A tyrosine, the only one in the chain, stands near one end of a largely hydrophobic face formed by two helices and edged with charged side chains. This face is the site on our target, the Spo0E-like sporulation regulatory protein from Brevibacillus.

Target sequence: MNGMELVEFLRETENKMIHIHRAIDHISNEPTLKESVAVLTEVITDYQSQTDKVKSTLRHMDVNPHQGKHQHEDDSEE

The starting design, an 84-residue minibinder, meets the site with its third and fourth helices.

Starting sequence: SQKEILRDITAAYEAAKKGGLEDAKAFYSQAINLYGEIRPDYARRWKKEFDDWFENSPVSDERKARTALYAIEALLELTSLLLN

Predicted complex (target, then binder):
């Protein structure tokens, strides 16, 4: 999976999570729906963990493209 | 398949937006049962509490319908996230 695909994954996932957070807020206005809120929060936390891993992967690709210099062919073509 | 489940939950959400309390209740039940094909543990915990609230809460029909719509929307988005 390339960096562009990871960025699109983050964008789509965060948009969906915004909608879920809104739904949690509205459902939480009903004080007896505690388990419903807890279950949604558990799932959202899992997806936050997944997006954190993707962000780490993107940082790893930028920091350790083992060879951005290893791919000096761009420089060689100049 | 999860894509078919997403399609069917999306249809339930759109239908629930057009209806009143009984439609919202019916379509939330459909949506959570469909999601339960993917996550039966999650669906069981949520459905048990929500069904009890729906039947026993003293809040208005409009508030129940609106809360159900948010629940269906949440199920839609959770299912969509599984496909990412």
């Amino acid at each position: 999976m390339n960096g562009m695909e990871l960025v699109e994954f983050l964008r789509e996932t965060e948009n969906k999570m915004i909608h879920i957070h809104r739904a949690i807020d509205h459902i939480s206005n009903e004080p007896t729906l505690k388990e419903s809120v807890a279950v949604l929060t558990e799932v959202i936390t899992d997806y936050q963990s997944q997006t954190d891993k993707v962000k780490s992967t993107l940082r790893h690709m930028d920091v350790n493209p083992h060879q951005g210099k290893h791919q000096h062919e761009d420089d060689s073509e100049e | 398949s999860q894509k078919e489940i997403l399609r069917d939950i999306t249809a339930a959400y759109e239908a629930a937006k057009k209806g009143g309390l009984e439609d919202a209740k019916a379509f939330y039940s459909q949506a959570i049962n469909l999601y339960g094909e993917i996550r039966p543990d999650y669906a069981r915990r949520w459905k048990k509490e929500f069904d009890d609230w729906f039947e026993n809460s003293p809040v208005s029909d409009e508030r129940k319908a609106r809360t159900a719509l948010y629940a269906i929307e949440a199920l839609l988005e959770l299912t969509s996230l599984l496909l990412n």

All structures here are computed, and every effect on binding is a prediction from the modelled interface, not a measurement. Each step makes one or two swaps in the binder, always in the best design so far.

## Step 1: L81A

L81, on binder helix 4, rests against target T13, K16 and Y47. L81A is worth a look, because it is predicted to impair binding. Alanine reaches only Y47, and binder N84 loses its hydrogen bond to T13. A methyl group is probably too small to fill this space.

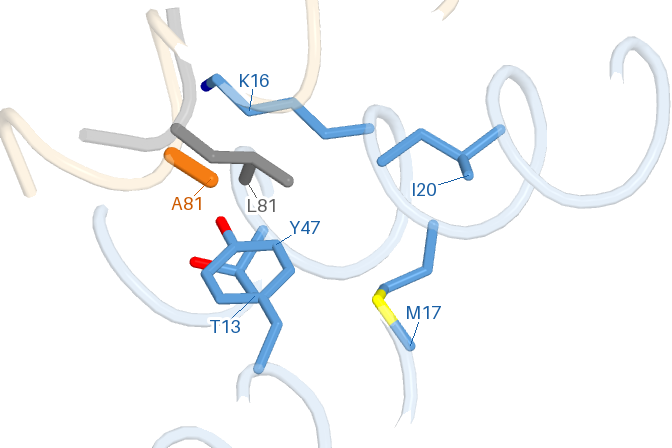
L81A with target T13, K16, M17, I20 and Y47, the old side chain in gray, the new one in orange and the target's residues in blue. Dashes in these pictures mark polar contacts in a single prediction; the discussion ignores those that don't recur across predictions.

## Step 2: Y70I+N84Y

Binder Y70 lies against target A23, H26 and I27 and hydrogen-bonds to H26, while the terminal N84 touches target F9 and hydrogen-bonds to T13. With both swaps, binding is expected to decrease. I70 keeps only A23 and H26; Y84 meets F9, E12 and K16, hydrogen-bonding to E12. The new contacts apparently do not repay the lost ones, though either swap could be responsible.

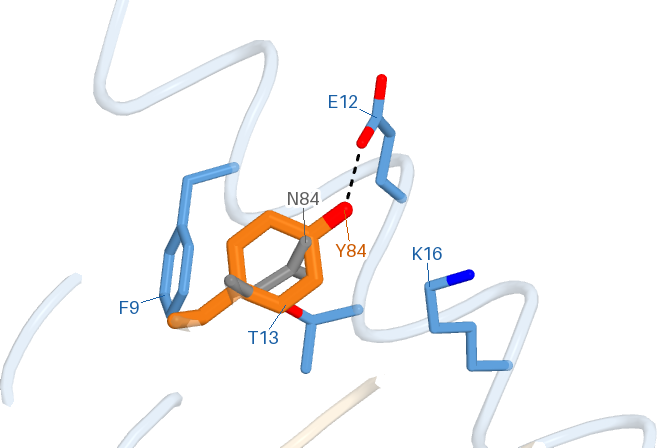
N84Y with target F9, E12, T13 and K16.

## Step 3: Y35F

Y35, on binder helix 2, makes no lasting contact with the target. Y35F is predicted to be neutral for binding. Phenylalanine makes none either, so the hydroxyl seems to matter little. Neutral swaps, like harmful ones, are not carried forward.

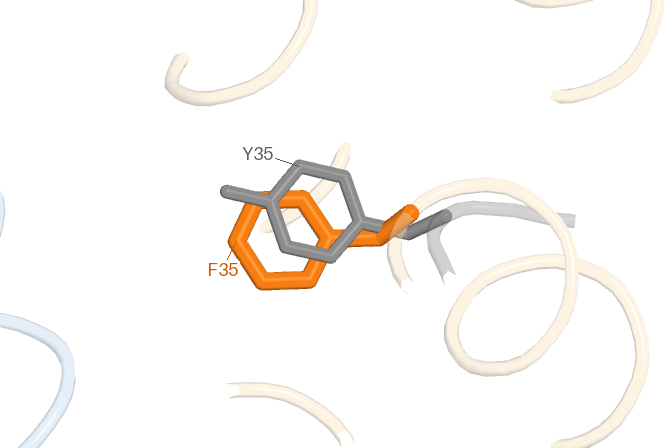
Y35F, with no target residue near enough to draw.

## Step 4: E49D

E49, on binder helix 3, hydrogen-bonds to the backbone of target K34, E35 and S36 and to the S36 side chain. In the E49D variant, modelled binding is about as strong as before. The shorter aspartate lets go of K34 but keeps the other hydrogen bonds. Either carboxylate probably suits the exposed backbone NH groups at the start of this target helix.

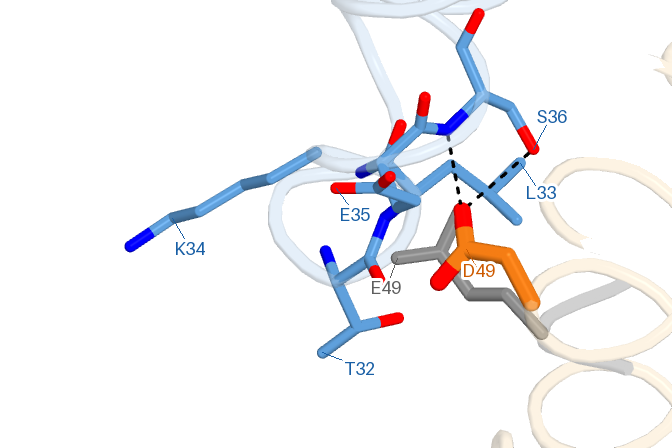
E49D with target T32, L33, K34, E35 and S36.

## Step 5: R45A+E77D

Binder R45 touches target V39 and forms salt bridges with E35 and E42. Binder E77 lies along target K16, H19 and I20, hydrogen-bonding to H19. If R45A+E77D were made, binding would probably be compromised. A45 only grazes E35, and D77 retains just I20. Lost polar contacts are the likely cost, but we cannot divide it between the swaps.

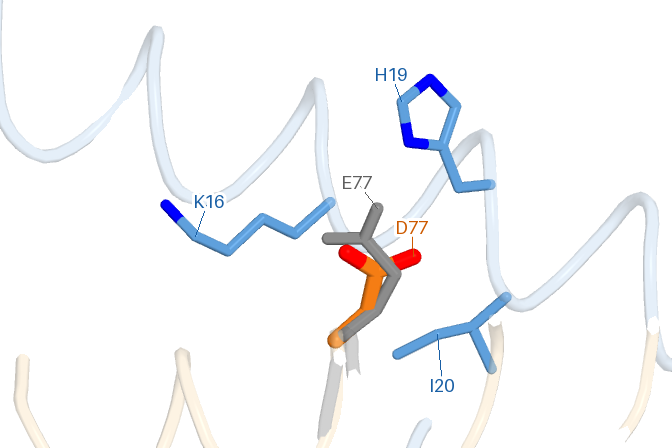
E77D with target K16, H19 and I20.

## Step 6: R45Y+E49V

Binder R45 pairs with target E35 and E42, and binder E49 holds the target backbone from K34 to S36. R45Y+E49V deserves attention, because it is predicted to impair binding severely. The binder can no longer be placed reliably, so its contacts are unknown. Valine's side chain cannot accept hydrogen bonds and tyrosine lacks arginine's charge; either loss may contribute.

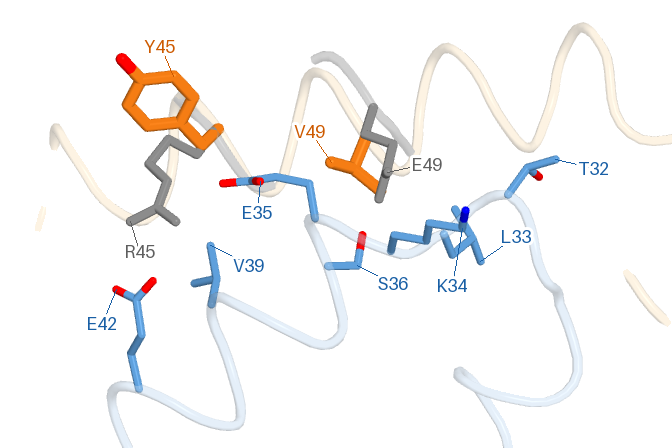
R45Y+E49V laid onto the earlier design's pose, with target T32 to S36, V39 and E42.

## Step 7: Y70F

Binder Y70 covers target A23, H26 and I27, with a hydrogen bond to H26. With Y70F, binding is expected to stay level. The ring still meets A23 and H26, which suggests that the hydrogen bond and the I27 contact are dispensable.

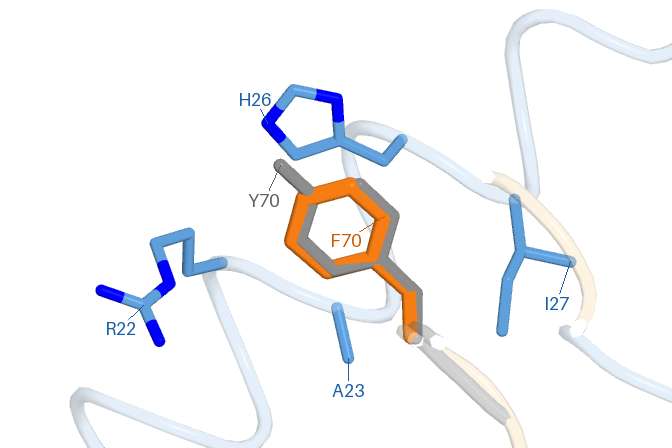
Y70F with target R22, A23, H26 and I27.

## Step 8: W46I

W46, on binder helix 3, sits against target S36 and L40 and hydrogen-bonds to S36. W46I is predicted to be beneficial for binding, and it is carried forward. Isoleucine gives up the hydrogen bond but keeps both neighbours and adds V39. Elsewhere, binder F50 reaches target S36, binder L82 settles against target Y47, and binder S80 hydrogen-bonds to target K16. A compact aliphatic side chain probably fits the V39 and L40 surface better than a broad indole.

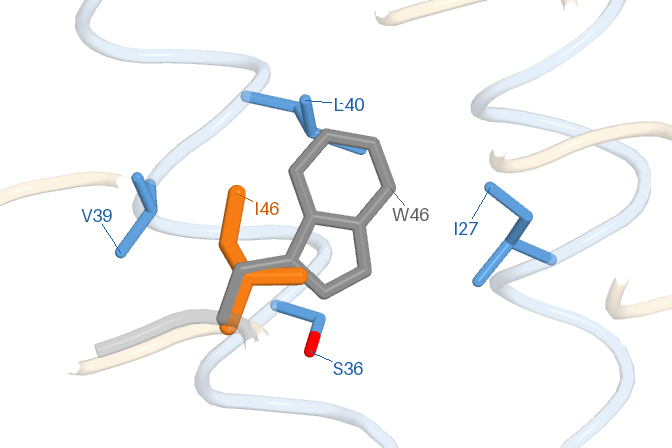
W46I with target I27, S36, V39 and L40.

## Step 9: I46N+F50V

Binder I46 now touches target S36, V39 and L40, and binder F50, one turn along, touches L33 and S36. In the I46N+F50V variant, computed binding is far weaker than in the best design so far. No dependable arrangement of the complex emerges. Making one side chain polar while shrinking its neighbour plausibly dismantles the hydrophobic face of helix 3.

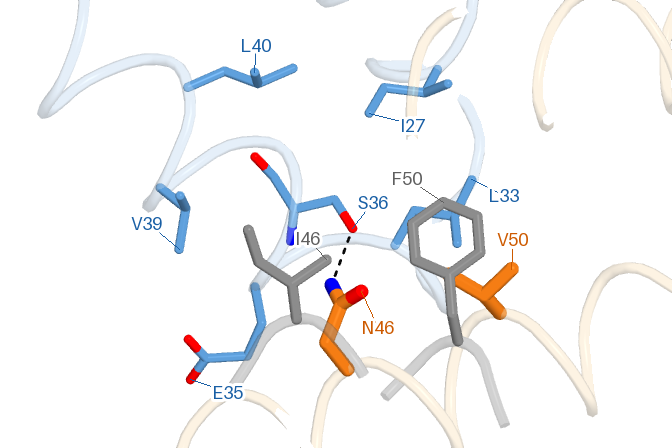
I46N+F50V with target I27, L33, E35, S36, V39 and L40.

## Step 10: L78K

L78, on binder helix 4, nestles among target I20, V43 and Y47. If L78K were made, binding would probably be badly compromised. The binder shifts, and the lysine lies along target V39 and V43 to form salt bridges with E42 and D46. Burying a charge is costly, which likely drives the shift; the new salt bridges do not appear to compensate.

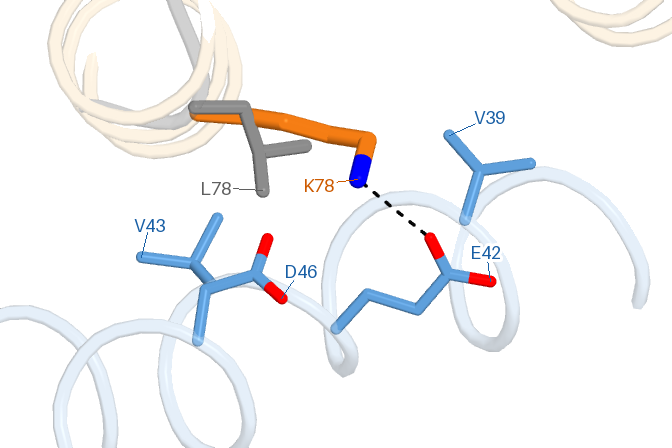
L78K, the old binder laid onto the new pose, with target V39, E42, V43 and D46.

## Step 11: A74I

A74, on binder helix 4, touches only target L40. A74I is worth examining, because it hardly moves predicted binding. Isoleucine adds target A23, I24 and I27, while binder T67 loses I27 and binder E77 loses H19. There seems to be room for bulk, with gains and losses cancelling.

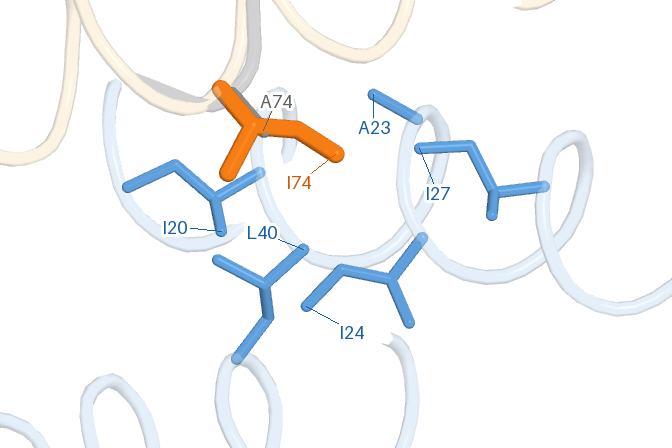
A74I with target I20, A23, I24, I27 and L40.

## Step 12: L82P

L82, at the end of binder helix 4, leans on target Y47 and makes a backbone hydrogen bond with it. With L82P, binding is expected to hold steady. Proline touches target F9, and binder L83 takes over both Y47 contacts. Proline disrupts helices, but so near the terminus the chain can probably rearrange cheaply.

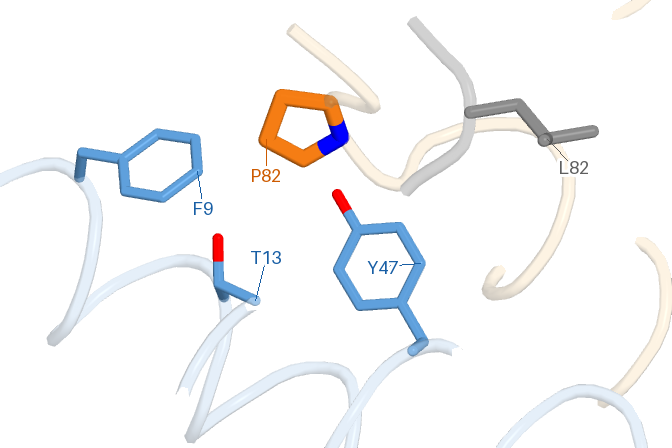
L82P, the old binder laid onto the new pose, with target F9, T13 and Y47.

## Step 13: S80K

S80, on binder helix 4, touches target K16 and hydrogen-bonds to it. S80K is predicted to be detrimental to binding. The new lysine still meets K16, but without the hydrogen bond, and the neighbouring positive charges probably repel.

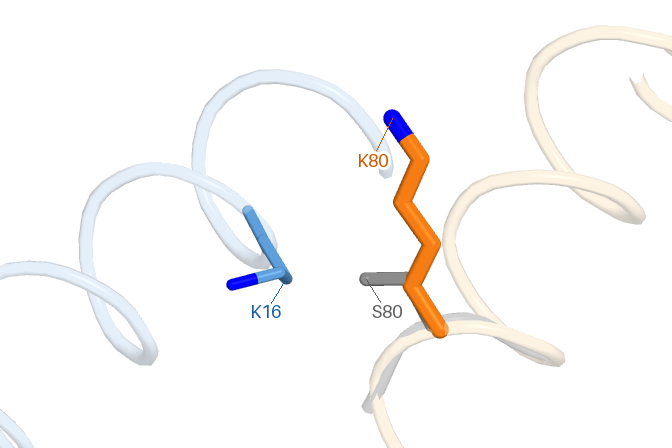
S80K with target K16.

## Step 14: E77N

Binder E77 runs alongside target K16, H19 and I20. In the E77N variant, modelled binding roughly matches the best design so far. Asparagine keeps K16 and I20, so neither the negative charge nor the H19 contact seems essential.

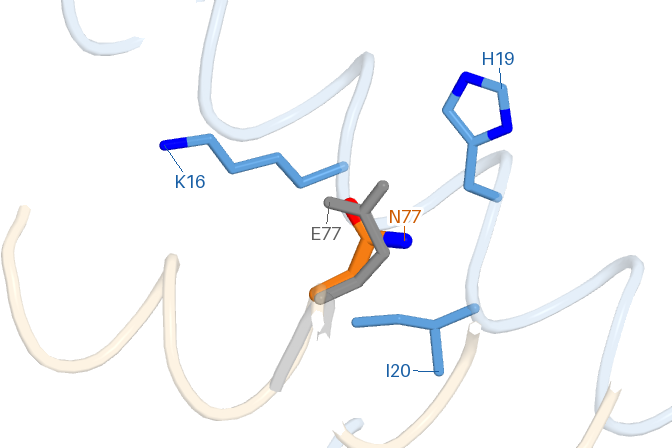
E77N with target K16, H19 and I20.

## Step 15: Y42P+R63E

Y42, on binder helix 3, contacts target V39, E42 and V43, hydrogen-bonding to E42. R63, on helix 4, forms a salt bridge with target E30. If Y42P+R63E were made, binding would probably be little changed. Proline keeps only V43, and E63 puts a like charge near E30. Both look unfavorable, and although binder L78 gains target I44, the contacts do not readily explain the result.

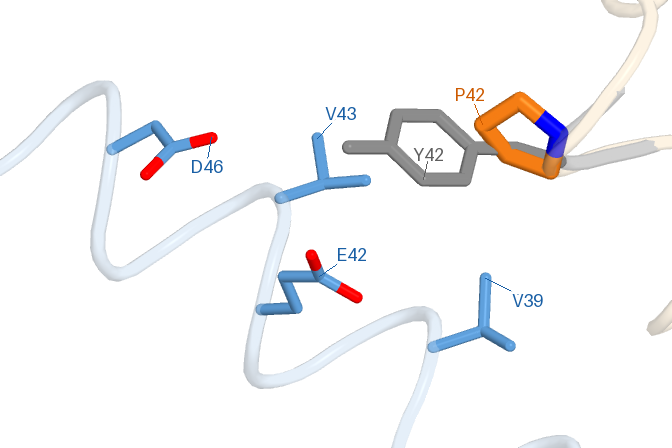
Y42P with target V39, E42, V43 and D46.

## Step 16: F27V+Y42A

F27, on binder helix 2, has no persistent target contact, while binder Y42 spans target V39, E42 and V43. F27V+Y42A is worth a look, because it is predicted to improve binding, and both swaps are carried forward. V27 stays off the interface, and A42 only brushes V39. Along helix 4, E77 gains a salt bridge with target K16, T67 reaches target E30 and E73 reaches target A23, while Y70 loses its hydrogen bond to target H26. Removing bulk may let the binder seat itself differently, but neither swap can be credited alone.

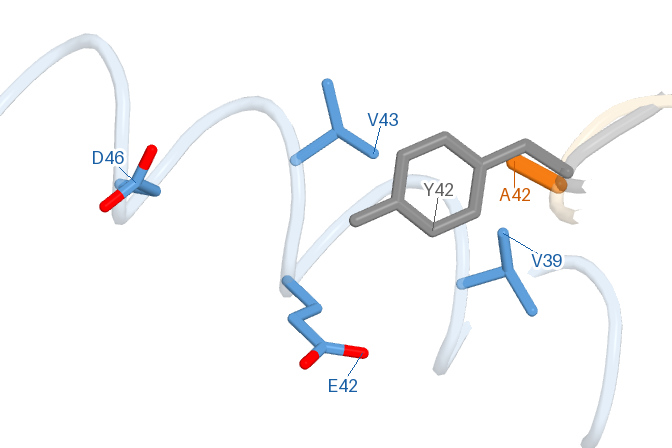
Y42A with target V39, E42, V43 and D46.

## Step 17: L81I

Binder L81 now contacts target T13, K16, I20 and Y47, with a backbone hydrogen bond to Y47. With L81I, binding is expected to stay level. Isoleucine loses I20 and the hydrogen bond but still spans T13, K16 and Y47. Set beside L81A, this suggests that hydrophobic bulk matters more than exact shape.

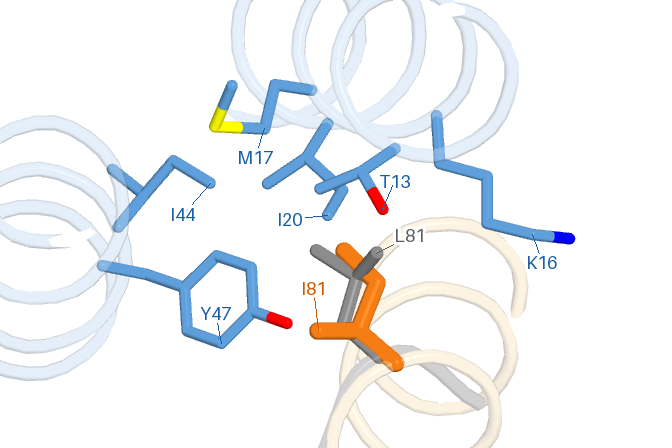
L81I with target T13, K16, M17, I20, I44 and Y47.

## The final design and what the target wants

The best design overall carries F27V+Y42A+W46I. It is predicted to bind far better than the start, and its interface is modelled with confidence.

Final sequence: SQKEILRDITAAYEAAKKGGLEDAKAVYSQAINLYGEIRPDAARRIKKEFDDWFENSPVSDERKARTALYAIEALLELTSLLLN

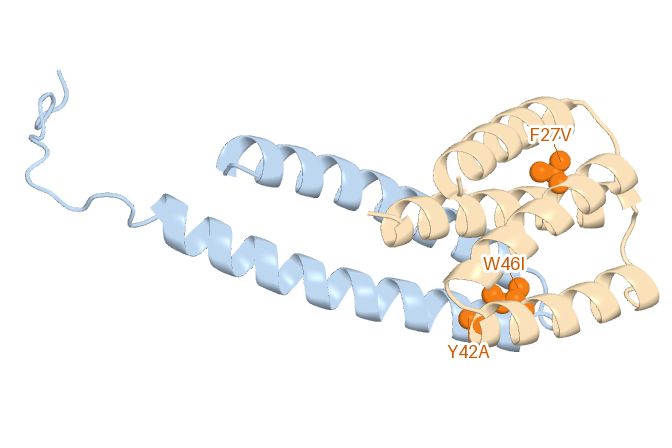
The final complex, with the target in pale blue, the binder in pale orange and the side chains that differ from the start as orange spheres.

The predictions favor a hydrophobic centre on the binder: isoleucine at 46 against target V39 and L40, leucine at 78 against I20 and V43, and leucine or isoleucine at 81 against T13, K16 and Y47. Around it, they favor a carboxylate at binder position 49 for the target backbone at E35 and S36, and serine over lysine at 80, beside target K16. Binder R45 and F50 are sensible to retain, although the evidence for them, as for the charge at 49, comes from paired swaps. Smaller side chains at binder positions 27 and 42 are favored together, while 70, 74, 77 and 82 each tolerate an alternative.

The predictions disfavor a positive charge at binder position 78 or 80, a side chain as small as alanine at 81, and paired swaps that strip helix 3 of its hydrophobic face at 46 and 50 or its charges at 45 and 49.